Side-chain substitutions in a minibinder against a DinB-like protein

A tryptophan in a surface loop was the most distinctive residue of this site on a bacterial DinB-like domain-containing protein. Nothing was assayed: every structure and every effect on binding was a computed prediction.

Target sequence: MTPQELFEDAARRPTQVARQVLEGVQLGVLHTMPGGTSNSVAWLVWHAARQQDAQVARLAGTEEVWSGQGWNERFGLDLPDSSMGFGHRPEDVARVRVTSAELLQDYLDAVVERTVDYVRGLTDAQLDEVVDRSWDPPVTRGVRLVSTVDDAAQHLGQAAYVRGLVDGGWSGPY

Starting 81-residue minibinder: MTFEEFYAELEAKIAELGKTLADVRIEELLGLTPEDIAEVKAALEARGVYPASFTPEQYAFLAVQLRDPKHRAQFDEILRR

Folding the sequences together gives this model.
Amino acid sequence: MTPQELFEDAARRPTQVARQVLEGVQLGVLHTMPGGTSNSVAWLVWHAARQQDAQVARLAGTEEVWSGQGWNERFGLDLPDSSMGFGHRPEDVARVRVTSAELLQDYLDAVVERTVDYVRGLTDAQLDEVVDRSWDPPVTRGVRLVSTVDDAAQHLGQAAYVRGLVDGGWSGPY
Amino acid sequence: MTFEEFYAELEAKIAELGKTLADVRIEELLGLTPEDIAEVKAALEARGVYPASFTPEQYAFLAVQLRDPKHRAQFDEILRR
């Protein structure tokens, strides 16, 4: 198993969690913010995809899937196109509203496919390249990629938890 | 100030210098001292935040937030998202 194959296995797992979390979900549940201020399922899934999209695009020197495939227009959010959730307040979370759960899943899937395609094209030496020297130790390309998958996995785990809280008929992925 | 507003202002400053983001030391451009940087690193470490979690621009935004006492409460809120 190559490092690239190992990464692919990890990178695809959040999409499977998302499918389970979004299965049969009503739109009202998607947009419910626990306690009025906590992240909704819609925001958590959107943010998981957006942060990975932005980070991979930066590493690859390419346009984000968001704008490059027209997901920004399909989502039609009342937020700046560059928005990916970092620094969001509850009023920003409330603005992440979608017309279907399928839209969230399809965007996440597109981002993951792009991520896997990018990593498959990398050599082991490129995985070891430093991409950010502002931290000690410096951040390599491989470590940055792991961070995006880890962040996606954490937010999707939170989405599963939130759905369980706000959707009393749902039994969860576990 | 939102991160998007911060980032747009940062890009505008860099463009006025005739440079790109790759050509600048963001901490110098924003007047962040070694003490400001050390404080944000310590705050992230105390919260168990992994170094690879943030781009240089996001890191600079957090440092600016932490430097201003009015925004310290926002620091923890940003990290919870």

The binder's Lys41, Leu44, Pro51 and Tyr59 gathered around that tryptophan, Trp135, while its Phe3, Phe54, Gln58, Phe61, Leu62 and Ile78 met target Phe86 on another loop. Each round modified the best design so far. Below, residues belong to the binder unless assigned to the target.

Round 1 made Ser53Ala, at a loop serine that grazed target Gln55 and Ser147. As predicted, this was a non-event for binding, and serine stayed. Alanine brushed the same residues, suggesting that the hydroxyl contributed little.

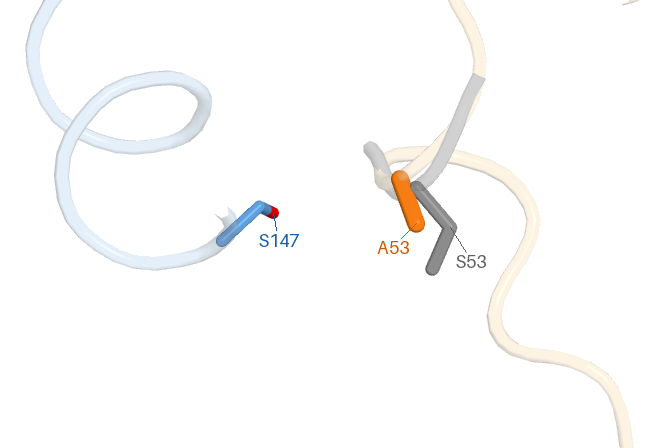
Ser53Ala beside target Ser147, with the old side chain gray, the new one orange and the target blue. Here and below, any dashes link polar atoms that lie close in one sampled model; some don't hold up in repeat predictions, and the text doesn't count them.

Round 2 tried Phe3Trp+Lys41Tyr. Phe3 in helix 1 lay against target Phe86, and Lys41 in helix 3 against target Trp135. Modeling suggested that the binder retained its affinity, and neither substitution was kept. Both contacts persisted, and Tyr41 hydrogen-bonded to the backbone of target Asp136, but the larger rings apparently offered no net advantage.

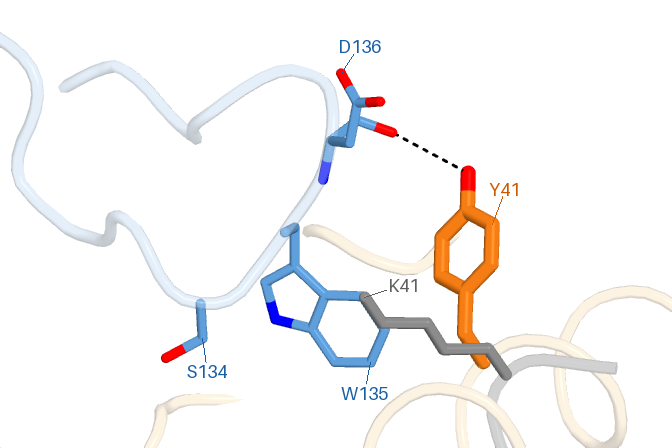
Lys41Tyr with target Ser134, Trp135 and Asp136.

Round 3 made Arg81Thr. The terminal arginine hydrogen-bonded to target Asn39 and the backbone of target Thr37 and His88, and touched target Trp43 and Val93. The substitution was likely a wash for predicted binding, so arginine remained. Threonine still reached target Trp43, kept a backbone hydrogen bond to target His155 and bonded to the backbone of target Gly87, perhaps compensating for the lost contacts.

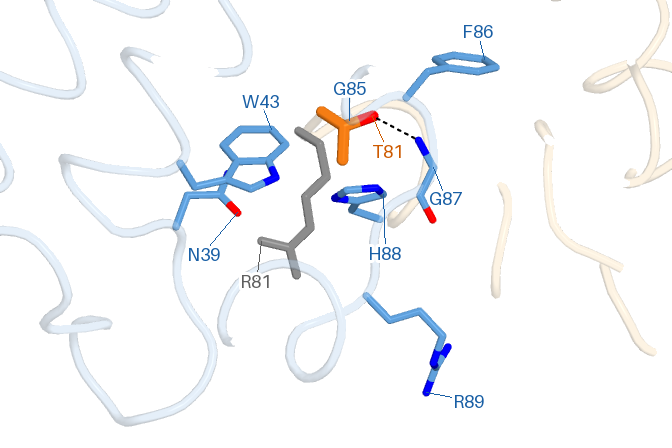
Arg81Thr among target Asn39, Trp43, Phe86, Gly87 and His88.

Round 4 introduced Pro51Val, where a loop proline rested on target Trp135. In the model it made little difference to binding, and it was set aside. Valine met the same ring, so either small nonpolar side chain seemed adequate.

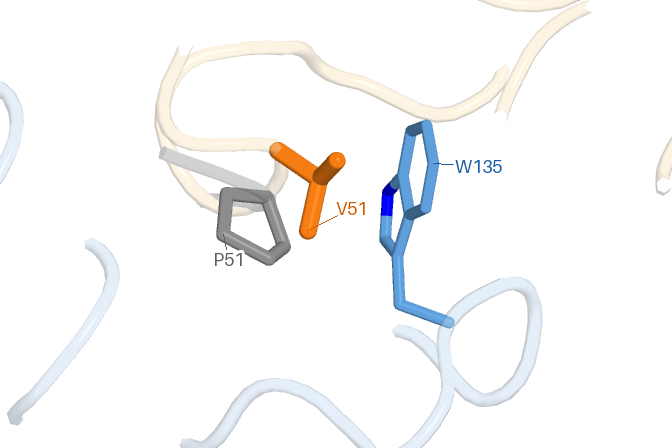
Pro51Val beside target Trp135.

Round 5 made Phe61Arg in helix 4, replacing a ring that contacted target Phe86. Modeling suggested a large loss of affinity, and phenylalanine stayed. The variant could not be placed reliably on the target, leaving its contacts unknown. A charge was plausibly costly within this largely nonpolar cluster.

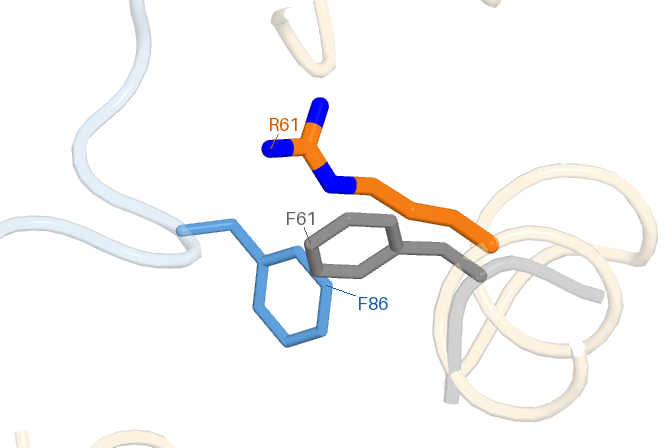
Phe61Arg with target Phe86.

Round 6 tried Gln58Met, at another helix 4 neighbor of target Phe86. The prediction was a wash, and glutamine was retained. Methionine lay against the same ring, suggesting that extra hydrophobicity bought little here.

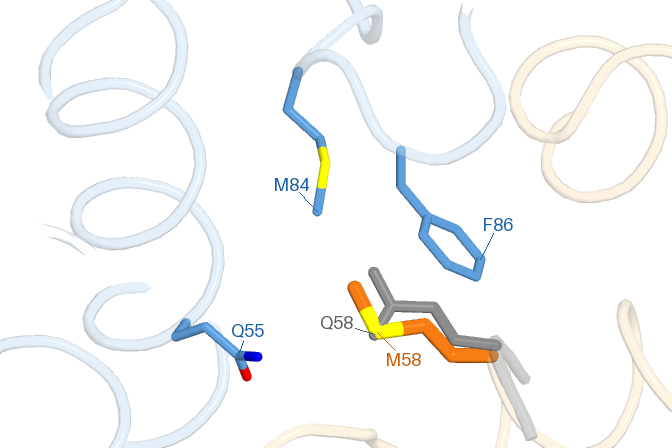
Gln58Met near target Gln55, Met84 and Phe86.

Round 7 combined Ala22Glu+Val40Leu, in a loop and helix 3 respectively. Neither original residue touched the target consistently. The pair was a predicted gain for binding and was carried forward. Neither new residue made a lasting contact either, so the interface did not explain the gain, and neither could be credited alone.

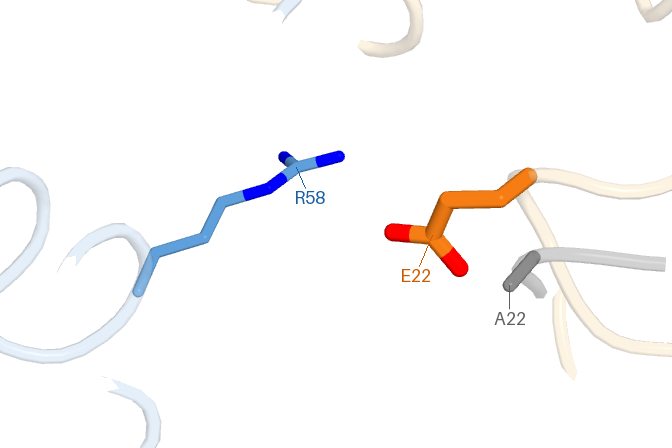
Ala22Glu with target Arg58.

Round 8 made Tyr59Ala, removing a helix 4 ring that leaned on target Trp135. Modeling suggested that the binder gained affinity, and alanine was adopted. It still touched the tryptophan, which Leu40 now also reached, while Lys41 hydrogen-bonded to the backbone of target Asp136. Removing bulk may have let the target loop settle closer to helix 3.

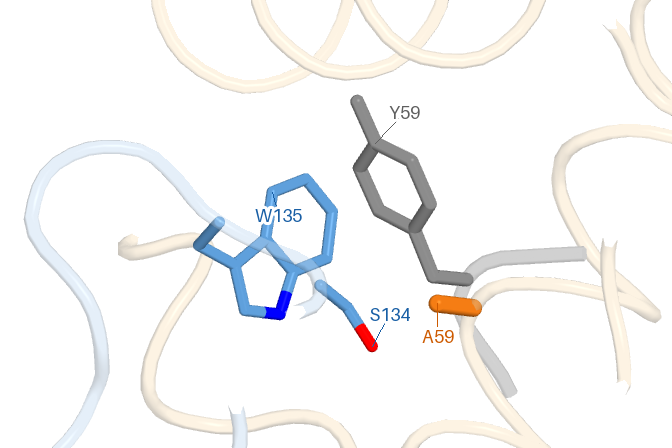
Tyr59Ala beside target Ser134 and Trp135.

Round 9 tried Lys41Ile+Phe61Tyr. Lys41 touched target Trp135 and bonded to target Asp136, while Phe61 met target Phe86. The pair was a predicted setback and was dropped. Both ring contacts survived, but isoleucine could not supply lysine's hydrogen bond, and Pro51 lost a backbone bond to target Trp135. Those losses or tyrosine's added hydroxyl could have been responsible.

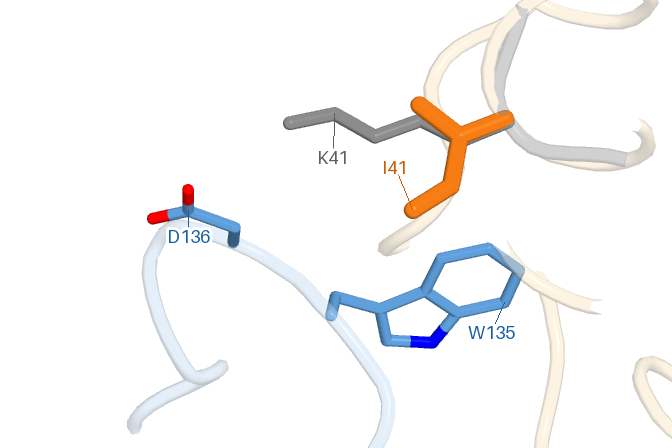
Lys41Ile with target Trp135 and Asp136.

Round 10 made Leu44Lys, where a helix 3 leucine pressed against target Trp135. This was a large loss for computed binding, so leucine stayed. Lysine only skimmed the ring, and the Pro51 backbone bond again disappeared. A flexible, charged chain probably could not reproduce leucine's close fit.

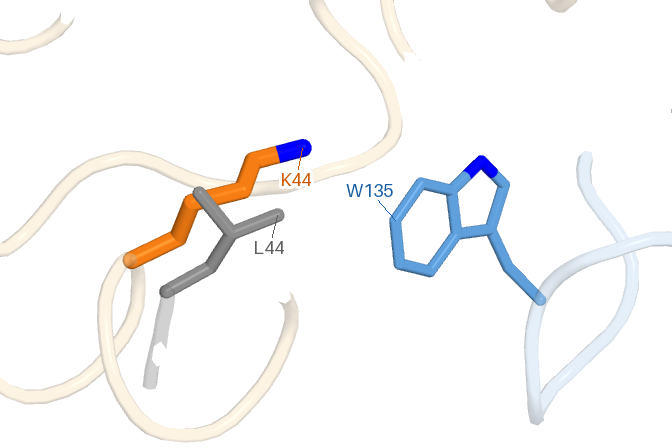
Leu44Lys beside target Trp135.

Round 11 combined Ser53Phe+Leu62Tyr. Ser53 by then made a backbone hydrogen bond to target Gln55, and Leu62 in helix 4 touched target Phe86. Modeling suggested that affinity fell sharply, and both were discarded. Phe53 added contacts with target Ser147, Asp150 and Asp151, and Tyr62 stayed on target Phe86, but Ile78 lost its contacts with target Phe86 and Gly87, and Lys41 lost its hydrogen bond. Either larger side chain might have shifted the binder.

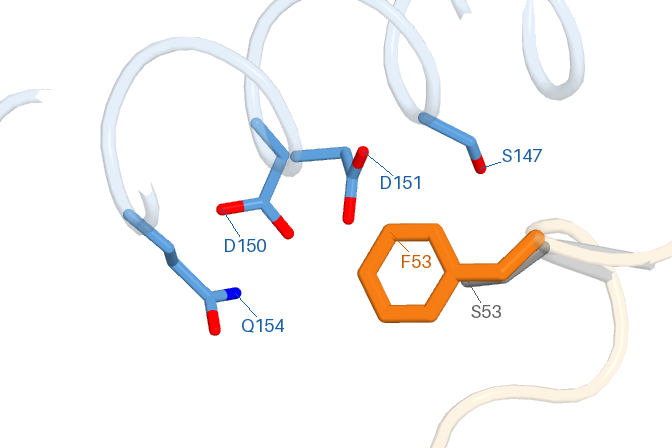
Ser53Phe near target Ser147, Asp150 and Asp151.

Round 12 introduced Ile37Lys in helix 3, where isoleucine scarcely reached target Ser134. This was a predicted improvement and joined the best design so far. Lysine hydrogen-bonded to that serine's backbone and lay along target Trp135, while Phe54 gained a backbone bond to the tryptophan. Lysine probably suited this spot by offering methylene groups to the ring and an amino group to the backbone.

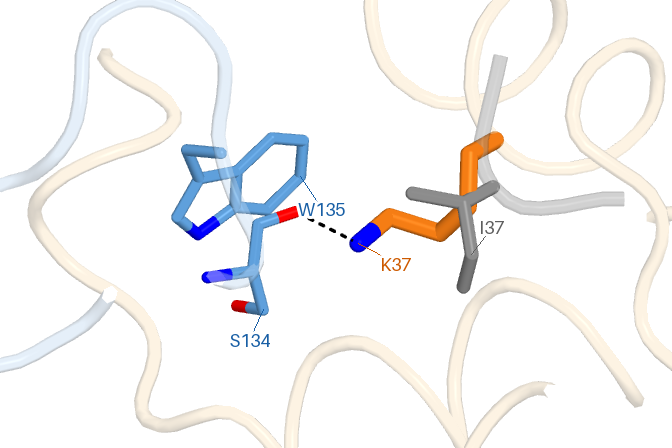
Ile37Lys with target Ser134 and Trp135.

Round 13 made Glu28Asp, at a helix 2 position with no persistent target contact. The model indicated a large loss for binding, and glutamate remained. No dependable bound arrangement emerged, so contacts offered no explanation. Aspartate's weaker preference for helices may have unsettled the fold.

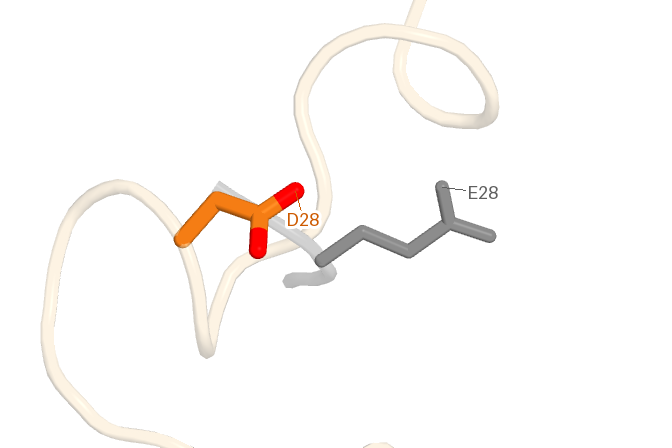
Glu28Asp laid onto the earlier design's pose, with no target residue close enough to draw.

Round 14 tried Leu44Ile, again replacing the leucine against target Trp135. Modeling suggested that the binder lost much of its affinity, and the substitution was rejected. The variant's position on the target was uncertain. Since both lysine and the beta-branched isoleucine fared badly, this position seemed to need leucine's shape as well as its hydrophobicity.

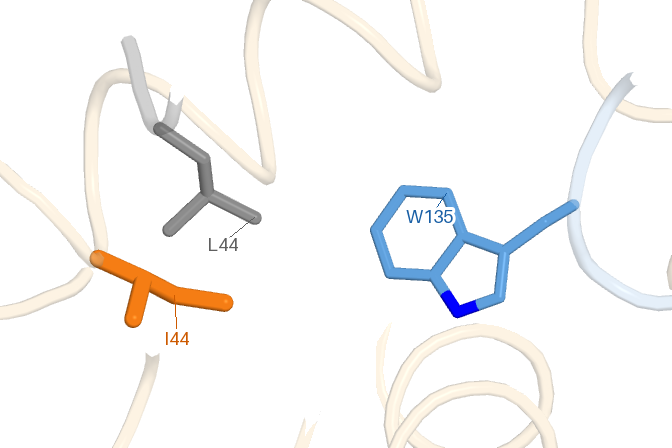
Leu44Ile laid onto the earlier design's pose, beside target Trp135.

Round 15 combined Ile14Ala+Ile78Thr. Ile14 in helix 1 had no regular target partner, whereas Ile78 in helix 5 touched target Phe86 and Gly87. The pair was an improvement in predicted binding and was kept. Ala14 likewise had no partner, and Thr78 retained only the phenylalanine contact. The contacts did not account for the gain, and neither substitution was tested alone.

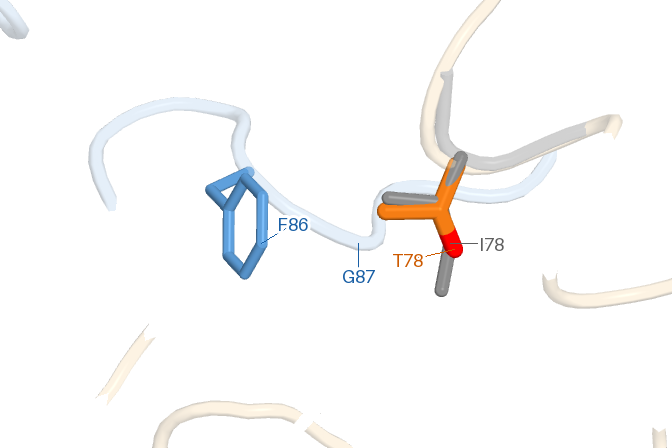
Ile78Thr with target Phe86 and Gly87.

The best design overall carried Ile14Ala+Ala22Glu+Ile37Lys+Val40Leu+Tyr59Ala+Ile78Thr. It was predicted to bind far better than the starting design, and its interface was modeled with confidence.

Final sequence: MTFEEFYAELEAKAAELGKTLEDVRIEELLGLTPEDKAELKAALEARGVYPASFTPEQAAFLAVQLRDPKHRAQFDETLRR

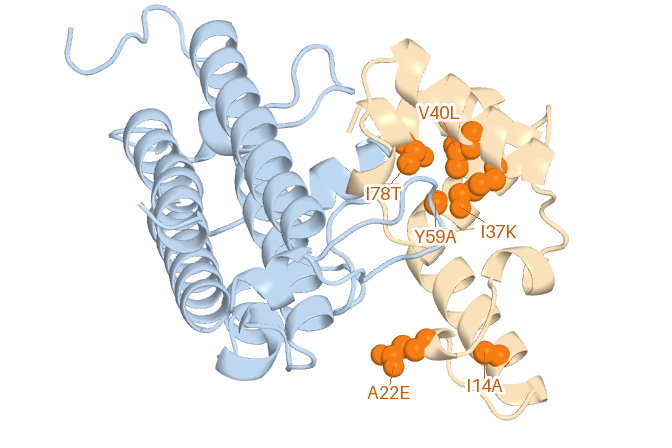
The final complex, with the target pale blue, the binder pale orange and side chains that differ from the start as orange spheres.

The predictions favored a binder that fitted closely around two aromatic target residues. At target Trp135, they preferred leucine at position 44, a small residue at 59 and a lysine at 37 able to bond to the loop backbone, supported by Leu40, Lys41 and Pro51. At target Phe86, they favored a largely nonpolar cluster of Phe3, Phe54, Phe61 and Leu62, with Gln58 and Thr78 alongside. Polar contacts present at both start and finish included Glu57 with target Arg58, Glu4 with target Ser83, and backbone bonds from Ala52 and Phe54 to target Arg144, although no substitution tested them.

Positions 51, 58 and 81 tolerated the alternatives tried. The predictions disfavored arginine at 61, lysine or isoleucine at 44, isoleucine at 41 paired with tyrosine at 61, and added bulk at 53 and 62 together. They also disfavored aspartate at 28, even though that change was conservative and lay outside the interface.